Target, a transposase from Bacillaceae: MSKLTELYKQAETLNDEIPGELAKKIRVYAEIMQVLGRYHAAAINDYGQAYSARKMAFAQAVIDTPGTGVVKEAQAEIACNPLRMKEAEAEADKERWRNAKESTAEIINALKKQLETLQMEYNNAGK

Starting minibinder, 65 residues: MSDEAIRRMNARLIERYKARVRAGEKLTDEDIEELMYAIEPPPEGMTAKEYVLQMIAEAKAEGEQ

Modelled complex:
Amino acid sequence: MSKLTELYKQAETLNDEIPGELAKKIRVYAEIMQVLGRYHAAAINDYGQAYSARKMAFAQAVIDTPGTGVVKEAQAEIACNPLRMKEAEAEADKERWRNAKESTAEIINALKKQLETLQMEYNNAGK
Amino acid sequence: MSDEAIRRMNARLIERYKARVRAGEKLTDEDIEELMYAIEPPPEGMTAKEYVLQMIAEAKAEGEQ
Repeated sequence: MSKLTELYKQAETLNDEIPGELAKKIRVYAEIMQVLGRYHAAAINDYGQAYSARKMAFAQAVIDTPGTGVVKEAQAEIACNPLRMKEAEAEADKERWRNAKESTAEIINALKKQLETLQMEYNNAGK
Repeated sequence: MSDEAIRRMNARLIERYKARVRAGEKLTDEDIEELMYAIEPPPEGMTAKEYVLQMIAEAKAEGEQ
């Protein structure tokens, strides 16, 4: 079980209605977001590598194919189609990690506001 | 994120770091910390840091051959 999976489970066990636990939950999500930032950067790199590999394969296929420019490009598209599919998968994966990171930031903001509300209610209940 | 997506990312990160070490790169403290987050639980009696350092040493030896 990876550390990220452990962090998600820790967050799930903390009660949003108890200020001490909510404060800890915010800190756990901050650590999750830090890891997601690292994973997003890795996914960006994976996409960049897939993009570069596809571009190089297309150029090489054009160089290697005899005929007119039209025939060369048609054959190059056929030859590099698997790499275009891999590139598309890497791009989608990059977006999934970005969305996870951004969604986590929104969760953190919502939890911070909830904590402020609970702290105000606690202070007011001292009547 | 699904457990499968996390496992795939962790496997990719581990292999990427190993390849960098095999090519002769010296990993930073930040790189080591990232690896500690990506590994499976270490063998009994070994810390996560010890396990990562062992993994790095093995990859370095592979690259020198």

The target site is mostly helical. It takes in the N-terminus through Lys9, a stretch from Val35 to Gln49, and another from Glu89 to Ala100. The binder meets it with helix 1, helix 2 and nearby loops. Every structure and binding effect here is computed, so however plausible, none is a measurement. Each mutant carries replacements in the binder and is compared with the parent, the best design so far.

## Mutant 1

Q: Is binding impaired by R12P and E40F?

A: Yes, severely, in the prediction, and no reliable complex emerges. In the parent, Arg12 of helix 1 forms salt bridges with the target's Asp46 and Asp93, while loop residue Glu40 hydrogen-bonds to the backbone of target Met1. Neither new side chain can do those jobs, and proline may also disrupt the helix.

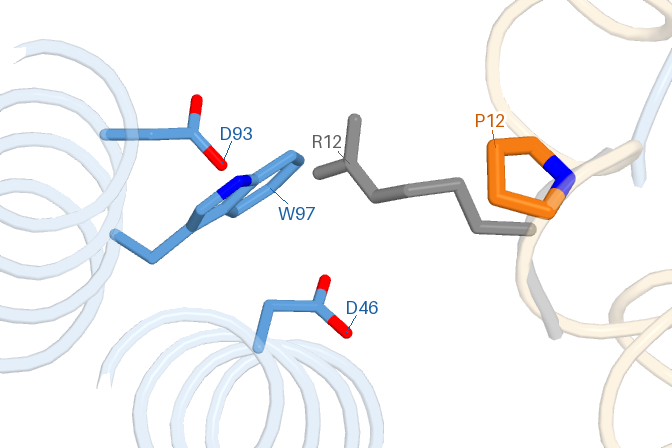
R12P near target Asp46, Asp93 and Trp97, with the old side chain gray, the new one orange and target residues blue. Here and below, any dashes link polar atoms that lie close in one sampled model; the text goes by what most predictions agree on, which may be fewer bonds.

## Mutant 2

Q: Is the R16K, E34T mutant worse at binding than the parent?

A: No, it is predicted to be better, and both replacements carry forward. Lys16 keeps the salt bridge to target Asp46 but gives up arginine's contacts with target Ala42 and Asn45. On helix 2, Thr34 only grazes target Arg38, where Glu34 rested, and the binder's Tyr37 now packs there. These exchanges do not clearly explain the gain.

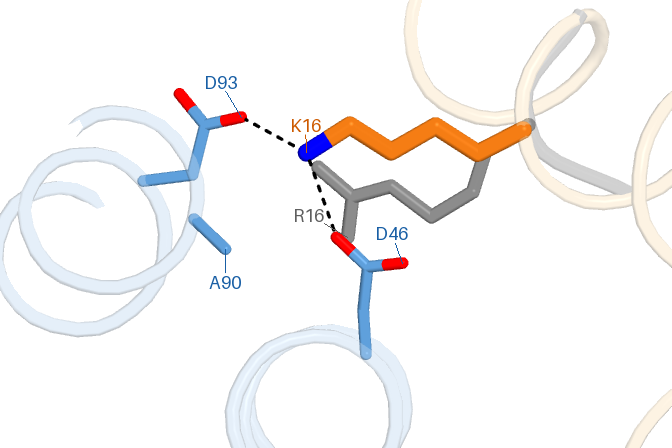
R16K beside target Asp46, Ala90 and Asp93.

## Mutant 3

Q: What would you expect from R12Y, E30D and Y37R?

A: Expect much weaker binding, with no dependable pose. The parent's Arg12 pairs with target Asp93, and its Tyr37 on helix 2 lies against target Lys3, Val35 and Arg38. Losing that pair and bringing a positive charge to a basic patch could both hurt. The binder's Glu30 has little contact to lose.

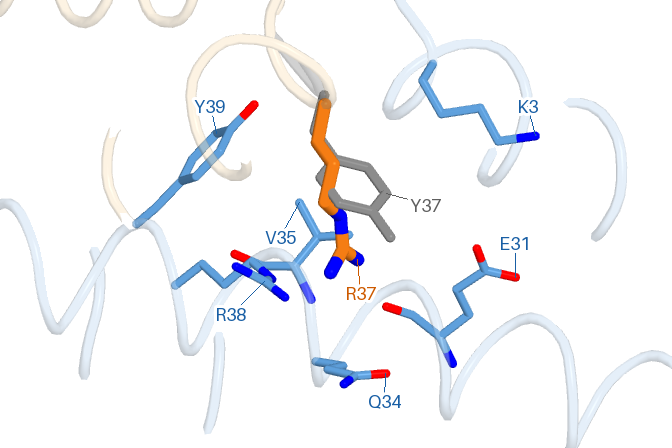
Y37R among target Lys3, Val35, Arg38 and Tyr39.

## Mutant 4

Q: What do M9F, K16R and M36K do to affinity?

A: They lower predicted affinity. In helix 1, Phe9 keeps methionine's contact with target Trp97 and adds Tyr39, Ala43 and Asp93. Arg16 still pairs with target Asp46, and position 36 makes no lasting contact either way. The binder's Glu33 loses its salt bridge to target Arg38, so the extra packing may come at a cost elsewhere.

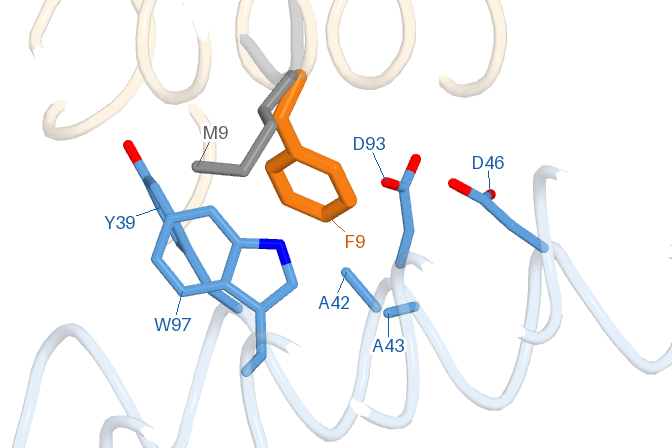
M9F near target Tyr39, Ala43, Asp93 and Trp97.

## Mutant 5

Q: Is binding impaired by K16L, E30A and Y37H?

A: Yes, heavily, by the model's account, and the pose becomes uncertain. Leucine cannot preserve Lys16's salt bridge to target Asp46, and histidine offers a smaller, more polar ring than Tyr37. Alanine also removes a negative charge near target Arg38. Any of these could contribute.

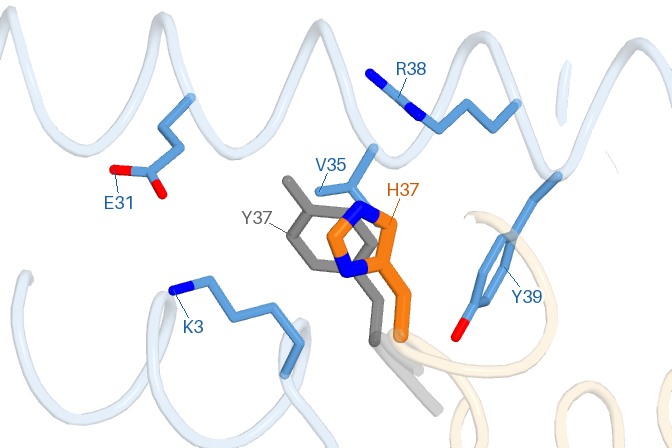
Y37H near target Lys3, Val35, Arg38 and Tyr39.

## Mutant 6

Q: Is the D3E, M9L, N10T mutant a worse binder than the parent?

A: No, it is predicted to be far better and becomes the parent. All three replacements lie in helix 1. Where Asp3 only brushes target Thr5, the longer Glu3 packs against it and reaches Lys9 for a salt bridge. Leu9 extends methionine's packing from target Trp97 to Asp93 and Arg96. Thr10 gives up asparagine's hydrogen bonds to target Ser2 and Tyr39, while the binder's Lys16 gains a salt bridge to target Glu89. Better reach and fit plausibly help, but the credit cannot be divided.

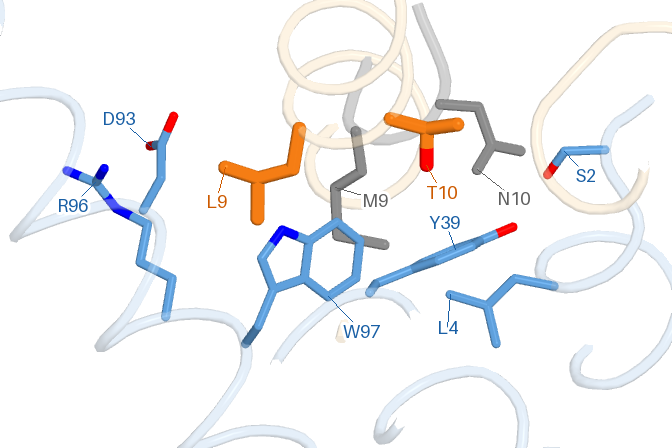
M9L and N10T near target Tyr39, Asp93, Arg96 and Trp97.

## Mutant 7

Q: What should you expect from L13I, E25L and E30Q?

A: Expect weaker binding. In helix 1, Ile13 keeps leucine's packing on target Tyr39 and adds Trp97. Loop residue 25 loses its faint contact with target Gln49, Gln30 removes a charge near target Arg38, and the binder's Lys16 switches from target Glu89 to Asp93. No single cause stands out.

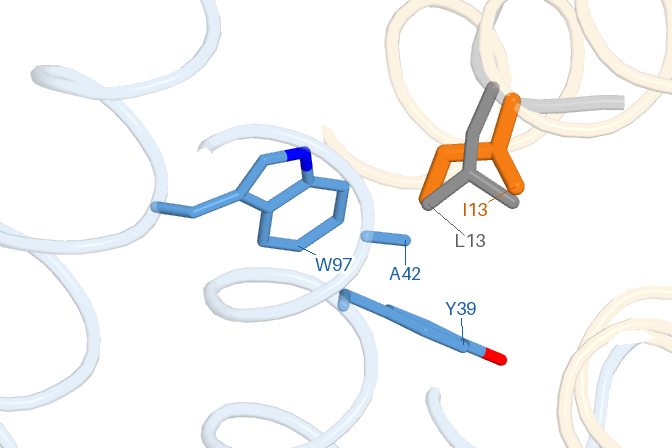
L13I beside target Tyr39, Ala42 and Trp97.

## Mutant 8

Q: What do E3A, L13F and E30D do to affinity?

A: They sharply lower computed affinity. Ala3 loses glutamate's contacts with target Thr5 and Lys9. Phe13 adds packing on target Ala42, and Asp30 gains a salt bridge to target Arg38, yet these do not compensate. The lost charge pair at position 3 is a plausible cause, as is the bulk at 13.

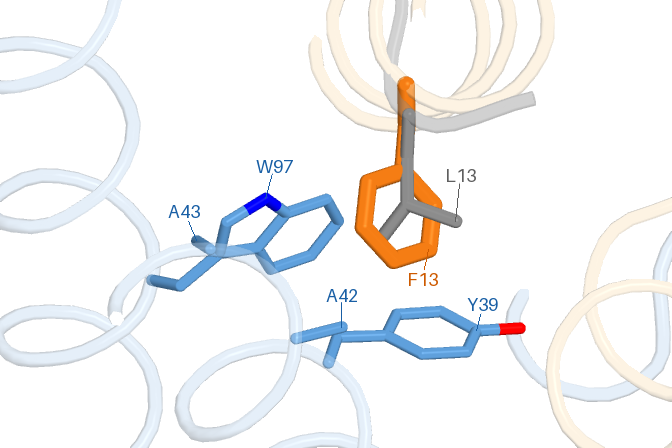
L13F near target Tyr39, Ala42, Ala43 and Trp97.

## Mutant 9

Q: Is binding impaired by T34E alone?

A: Yes, greatly, according to the prediction, with no trustworthy pose. In this parent, Thr34 packs against target Tyr39, where a long, charged side chain may fit poorly. The starting design accommodates Glu34, so the preference appears to depend on the surrounding interface.

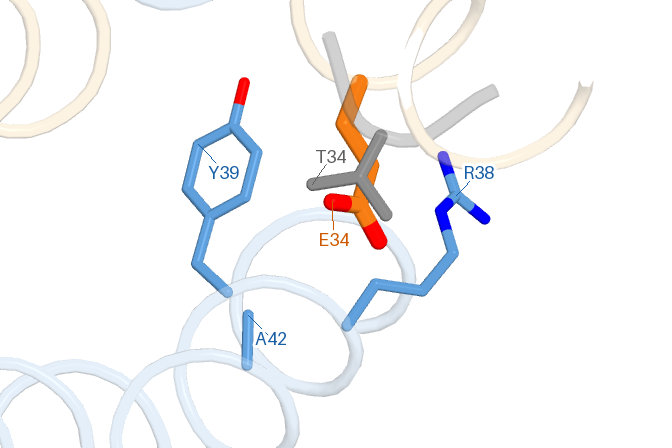
T34E beside target Arg38, Tyr39 and Ala42.

## Mutant 10

Q: Is the R20Y mutant worse at binding than the parent?

A: Yes, it is predicted to be far worse. Arg20, in helix 1, only skims target Asn45 and Gln49, and tyrosine finds no stable partner. The binder shifts, and its Met1, Lys16 and Tyr37 lose contacts with target Trp97, Glu89 and Tyr39, respectively. A residue at the edge can apparently influence how the whole binder sits.

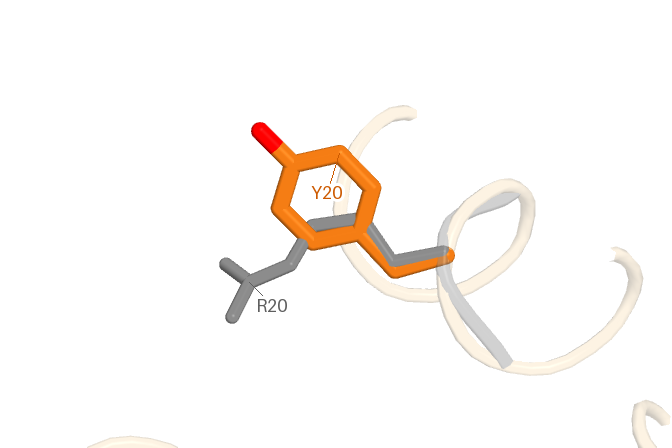
R20Y, with no target residue close enough to be drawn.

## Mutant 11

Q: What would you expect from L9I, R20D and E40Y?

A: Expect much weaker binding. Ile9 touches the same target residues as leucine, and Tyr40 lies along the target's N-terminus, bonding to Met1 through its backbone. However, the binder's Lys16 loses its salt bridges to target Asp46 and Glu89. Reversing the charge at position 20, a helical turn away, may disturb that pairing.

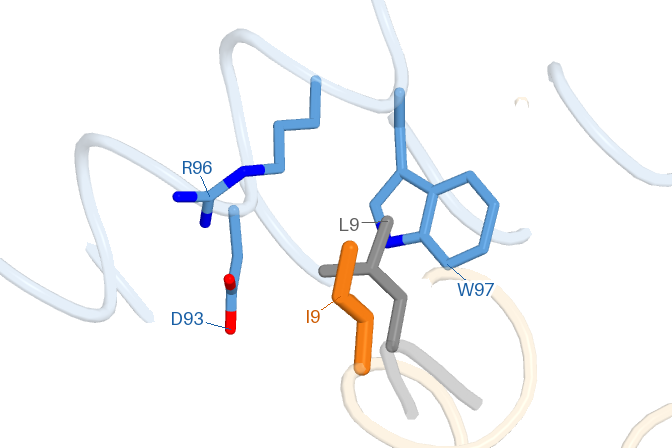
L9I against target Asp93, Arg96 and Trp97.

## Mutant 12

Q: What do Y17W, Y37H and E40R do to affinity?

A: They cut predicted affinity steeply and leave the pose unresolved. Tryptophan enlarges a helix 1 residue that rests on target Ala42. Histidine shrinks the ring lying against target Lys3, Val35, Arg38 and Tyr39. Arginine reverses the charge beside target Met1. Each could unsettle the fit.

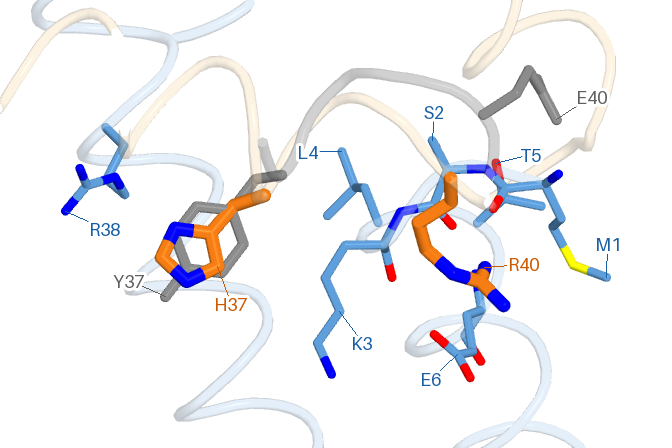
Y37H and E40R near target Met1, Ser2, Lys3 and Arg38.

## Mutant 13

Q: Is binding impaired by Y37F?

A: No, predicted binding is essentially preserved, and the parent keeps Tyr37. Phenylalanine loses the contact with target Val35 but retains the packing and backbone hydrogen bonds at target Lys3 and Tyr39, and still lies against Arg38. The tyrosine hydroxyl therefore seems dispensable.

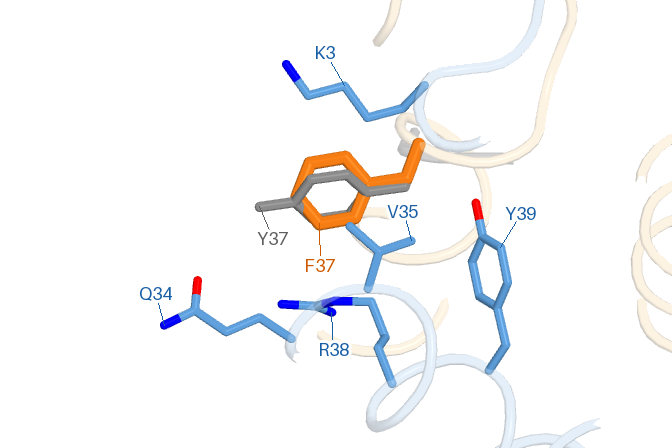
Y37F among target Lys3, Val35, Arg38 and Tyr39.

## Mutant 14

Q: Is the L9M, T10S, K16R mutant a worse binder than the parent?

A: Yes, it is modelled as worse. Met9 and Ser10 touch the same target residues as their predecessors, though methionine is more flexible and serine lacks a methyl group. Arg16 trades lysine's salt bridge with target Asp46 for one with Asp93, keeping Glu89. The contacts alone do not explain the decline.

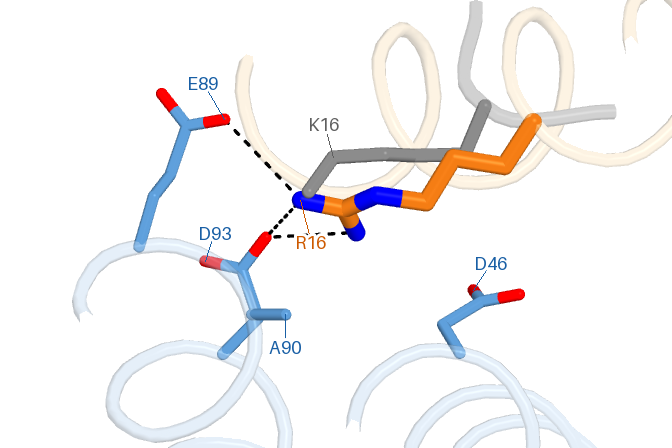
K16R near target Asp46, Glu89, Ala90 and Asp93.

## Mutant 15

Q: What should you expect from I6Y, L13F and E40R?

A: Expect far weaker binding and no settled pose. The parent's Ile6, in helix 1, nestles against target Leu4 and Tyr8, and its Leu13 against Tyr39. Aromatic rings may crowd these spots, while Arg40 cannot accept glutamate's hydrogen bond from the target backbone.

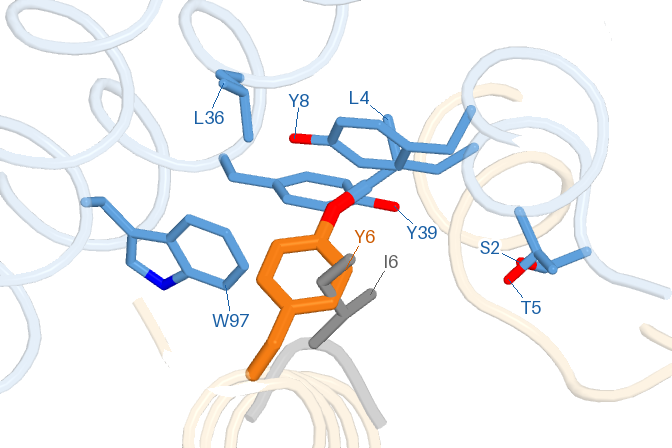
I6Y near target Leu4, Tyr8, Tyr39 and Trp97.

## Mutant 16

Q: What does K16R alone do to affinity?

A: It raises predicted affinity and carries forward. As in mutant 14, Arg16 pairs with target Glu89 and Asp93 and packs against Asp46 and Ala90. Its broad guanidinium group probably spans this acidic cluster better than lysine's amine in the present pose. This points to L9M, T10S or both as the liability in mutant 14, and suggests that mutant 2 may owe its gain to E34T.

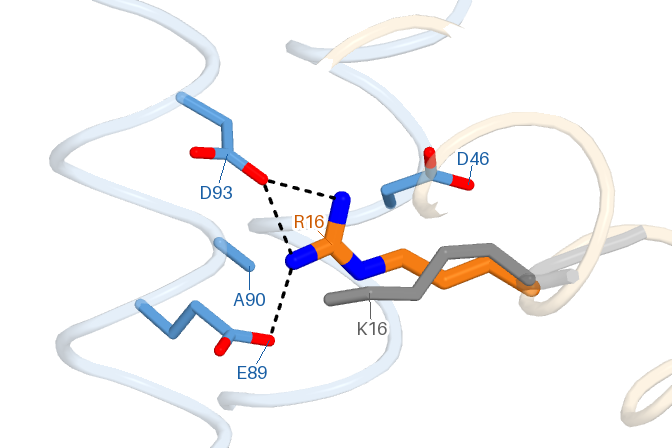
K16R among target Asp46, Glu89, Ala90 and Asp93.

## Mutant 17

Q: Is binding impaired by L13M, E25Q and P41D?

A: Not at all; it is predicted to be enhanced, and this mutant becomes the parent. Met13 packs on target Tyr39 as leucine does. In the loops, Gln25 turns a glancing contact with target Gln49 into a hydrogen bond, and Asp41 replaces proline's packing on target Met1 with a hydrogen bond to its backbone. The binder's Thr10 settles against target Tyr39 and Trp97, and its Arg16 adds a salt bridge to target Asp46. The gain may be shared among these changes.

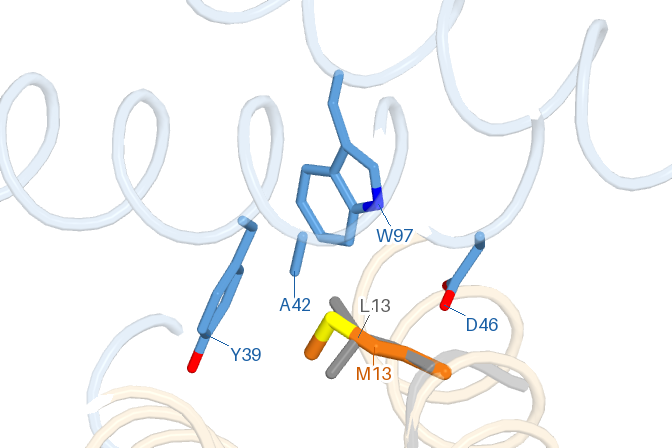
L13M beside target Tyr39, Ala42, Asp46 and Trp97.

## Mutant 18

Q: Is the T10A, R12W, D41E mutant worse at binding than the parent?

A: Yes, far worse in the prediction. Ala10 loses threonine's packing on target Tyr39 and Trp97, and Glu41 loses aspartate's hydrogen bond to target Met1. Trp12 packs on target Ala43 and Trp97 but has only a hydrogen bond to Asp93 in place of arginine's salt bridge. The binder's Met1 also leaves target Trp97 and Ala100, suggesting that the large ring may displace its neighbors.

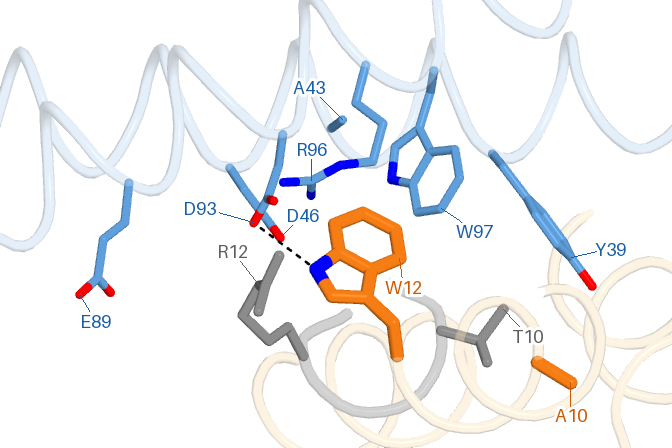
R12W and T10A near target Tyr39, Ala43, Asp93 and Trp97.

## What the target favors

The best design overall is mutant 17, with a confidently modelled interface and far better predicted binding than the start. It carries D3E, M9L, N10T, L13M, E25Q, E34T and P41D, with position 16 back at arginine.

Final sequence: MSEEAIRRLTARMIERYKARVRAGQKLTDEDIETLMYAIEDPPEGMTAKEYVLQMIAEAKAEGEQ

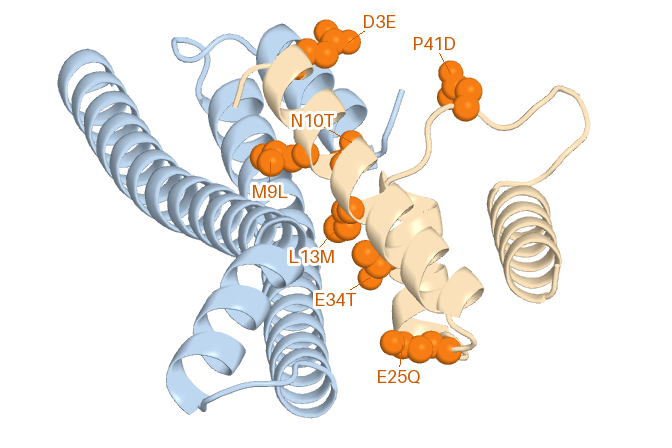
The final complex, with the target pale blue, the binder pale orange and side chains that differ from the start as orange spheres.

The predictions favor modestly sized, largely nonpolar side chains along helix 1. The binder's Met1, Ile6, Leu9, Thr10 and Met13 together cover target Leu4, Tyr8, Tyr39 and Trp97. Around them, complementary charges are favored: binder Arg12 and Arg16 face the target's Asp46, Glu89 and Asp93 cluster, binder Glu3 meets target Lys9, and binder Glu30 and Glu33 meet target Arg38.

On helix 2, the predictions favor threonine over glutamate at 34 and a tyrosine or phenylalanine ring at 37. The binder's Glu40 and Asp41 accept hydrogen bonds from the target's N-terminal backbone, while its Arg20 and Gln25 meet target Gln49.

The clearest changes to avoid are T34E and R20Y, each predicted to be very costly alone. Aromatic residues at 6, 9, 12 or 13, arginine or histidine at 37, and loss of the charge at 3, 12, 16 or 40 also accompany weaker predicted binding, though only in combination with other replacements.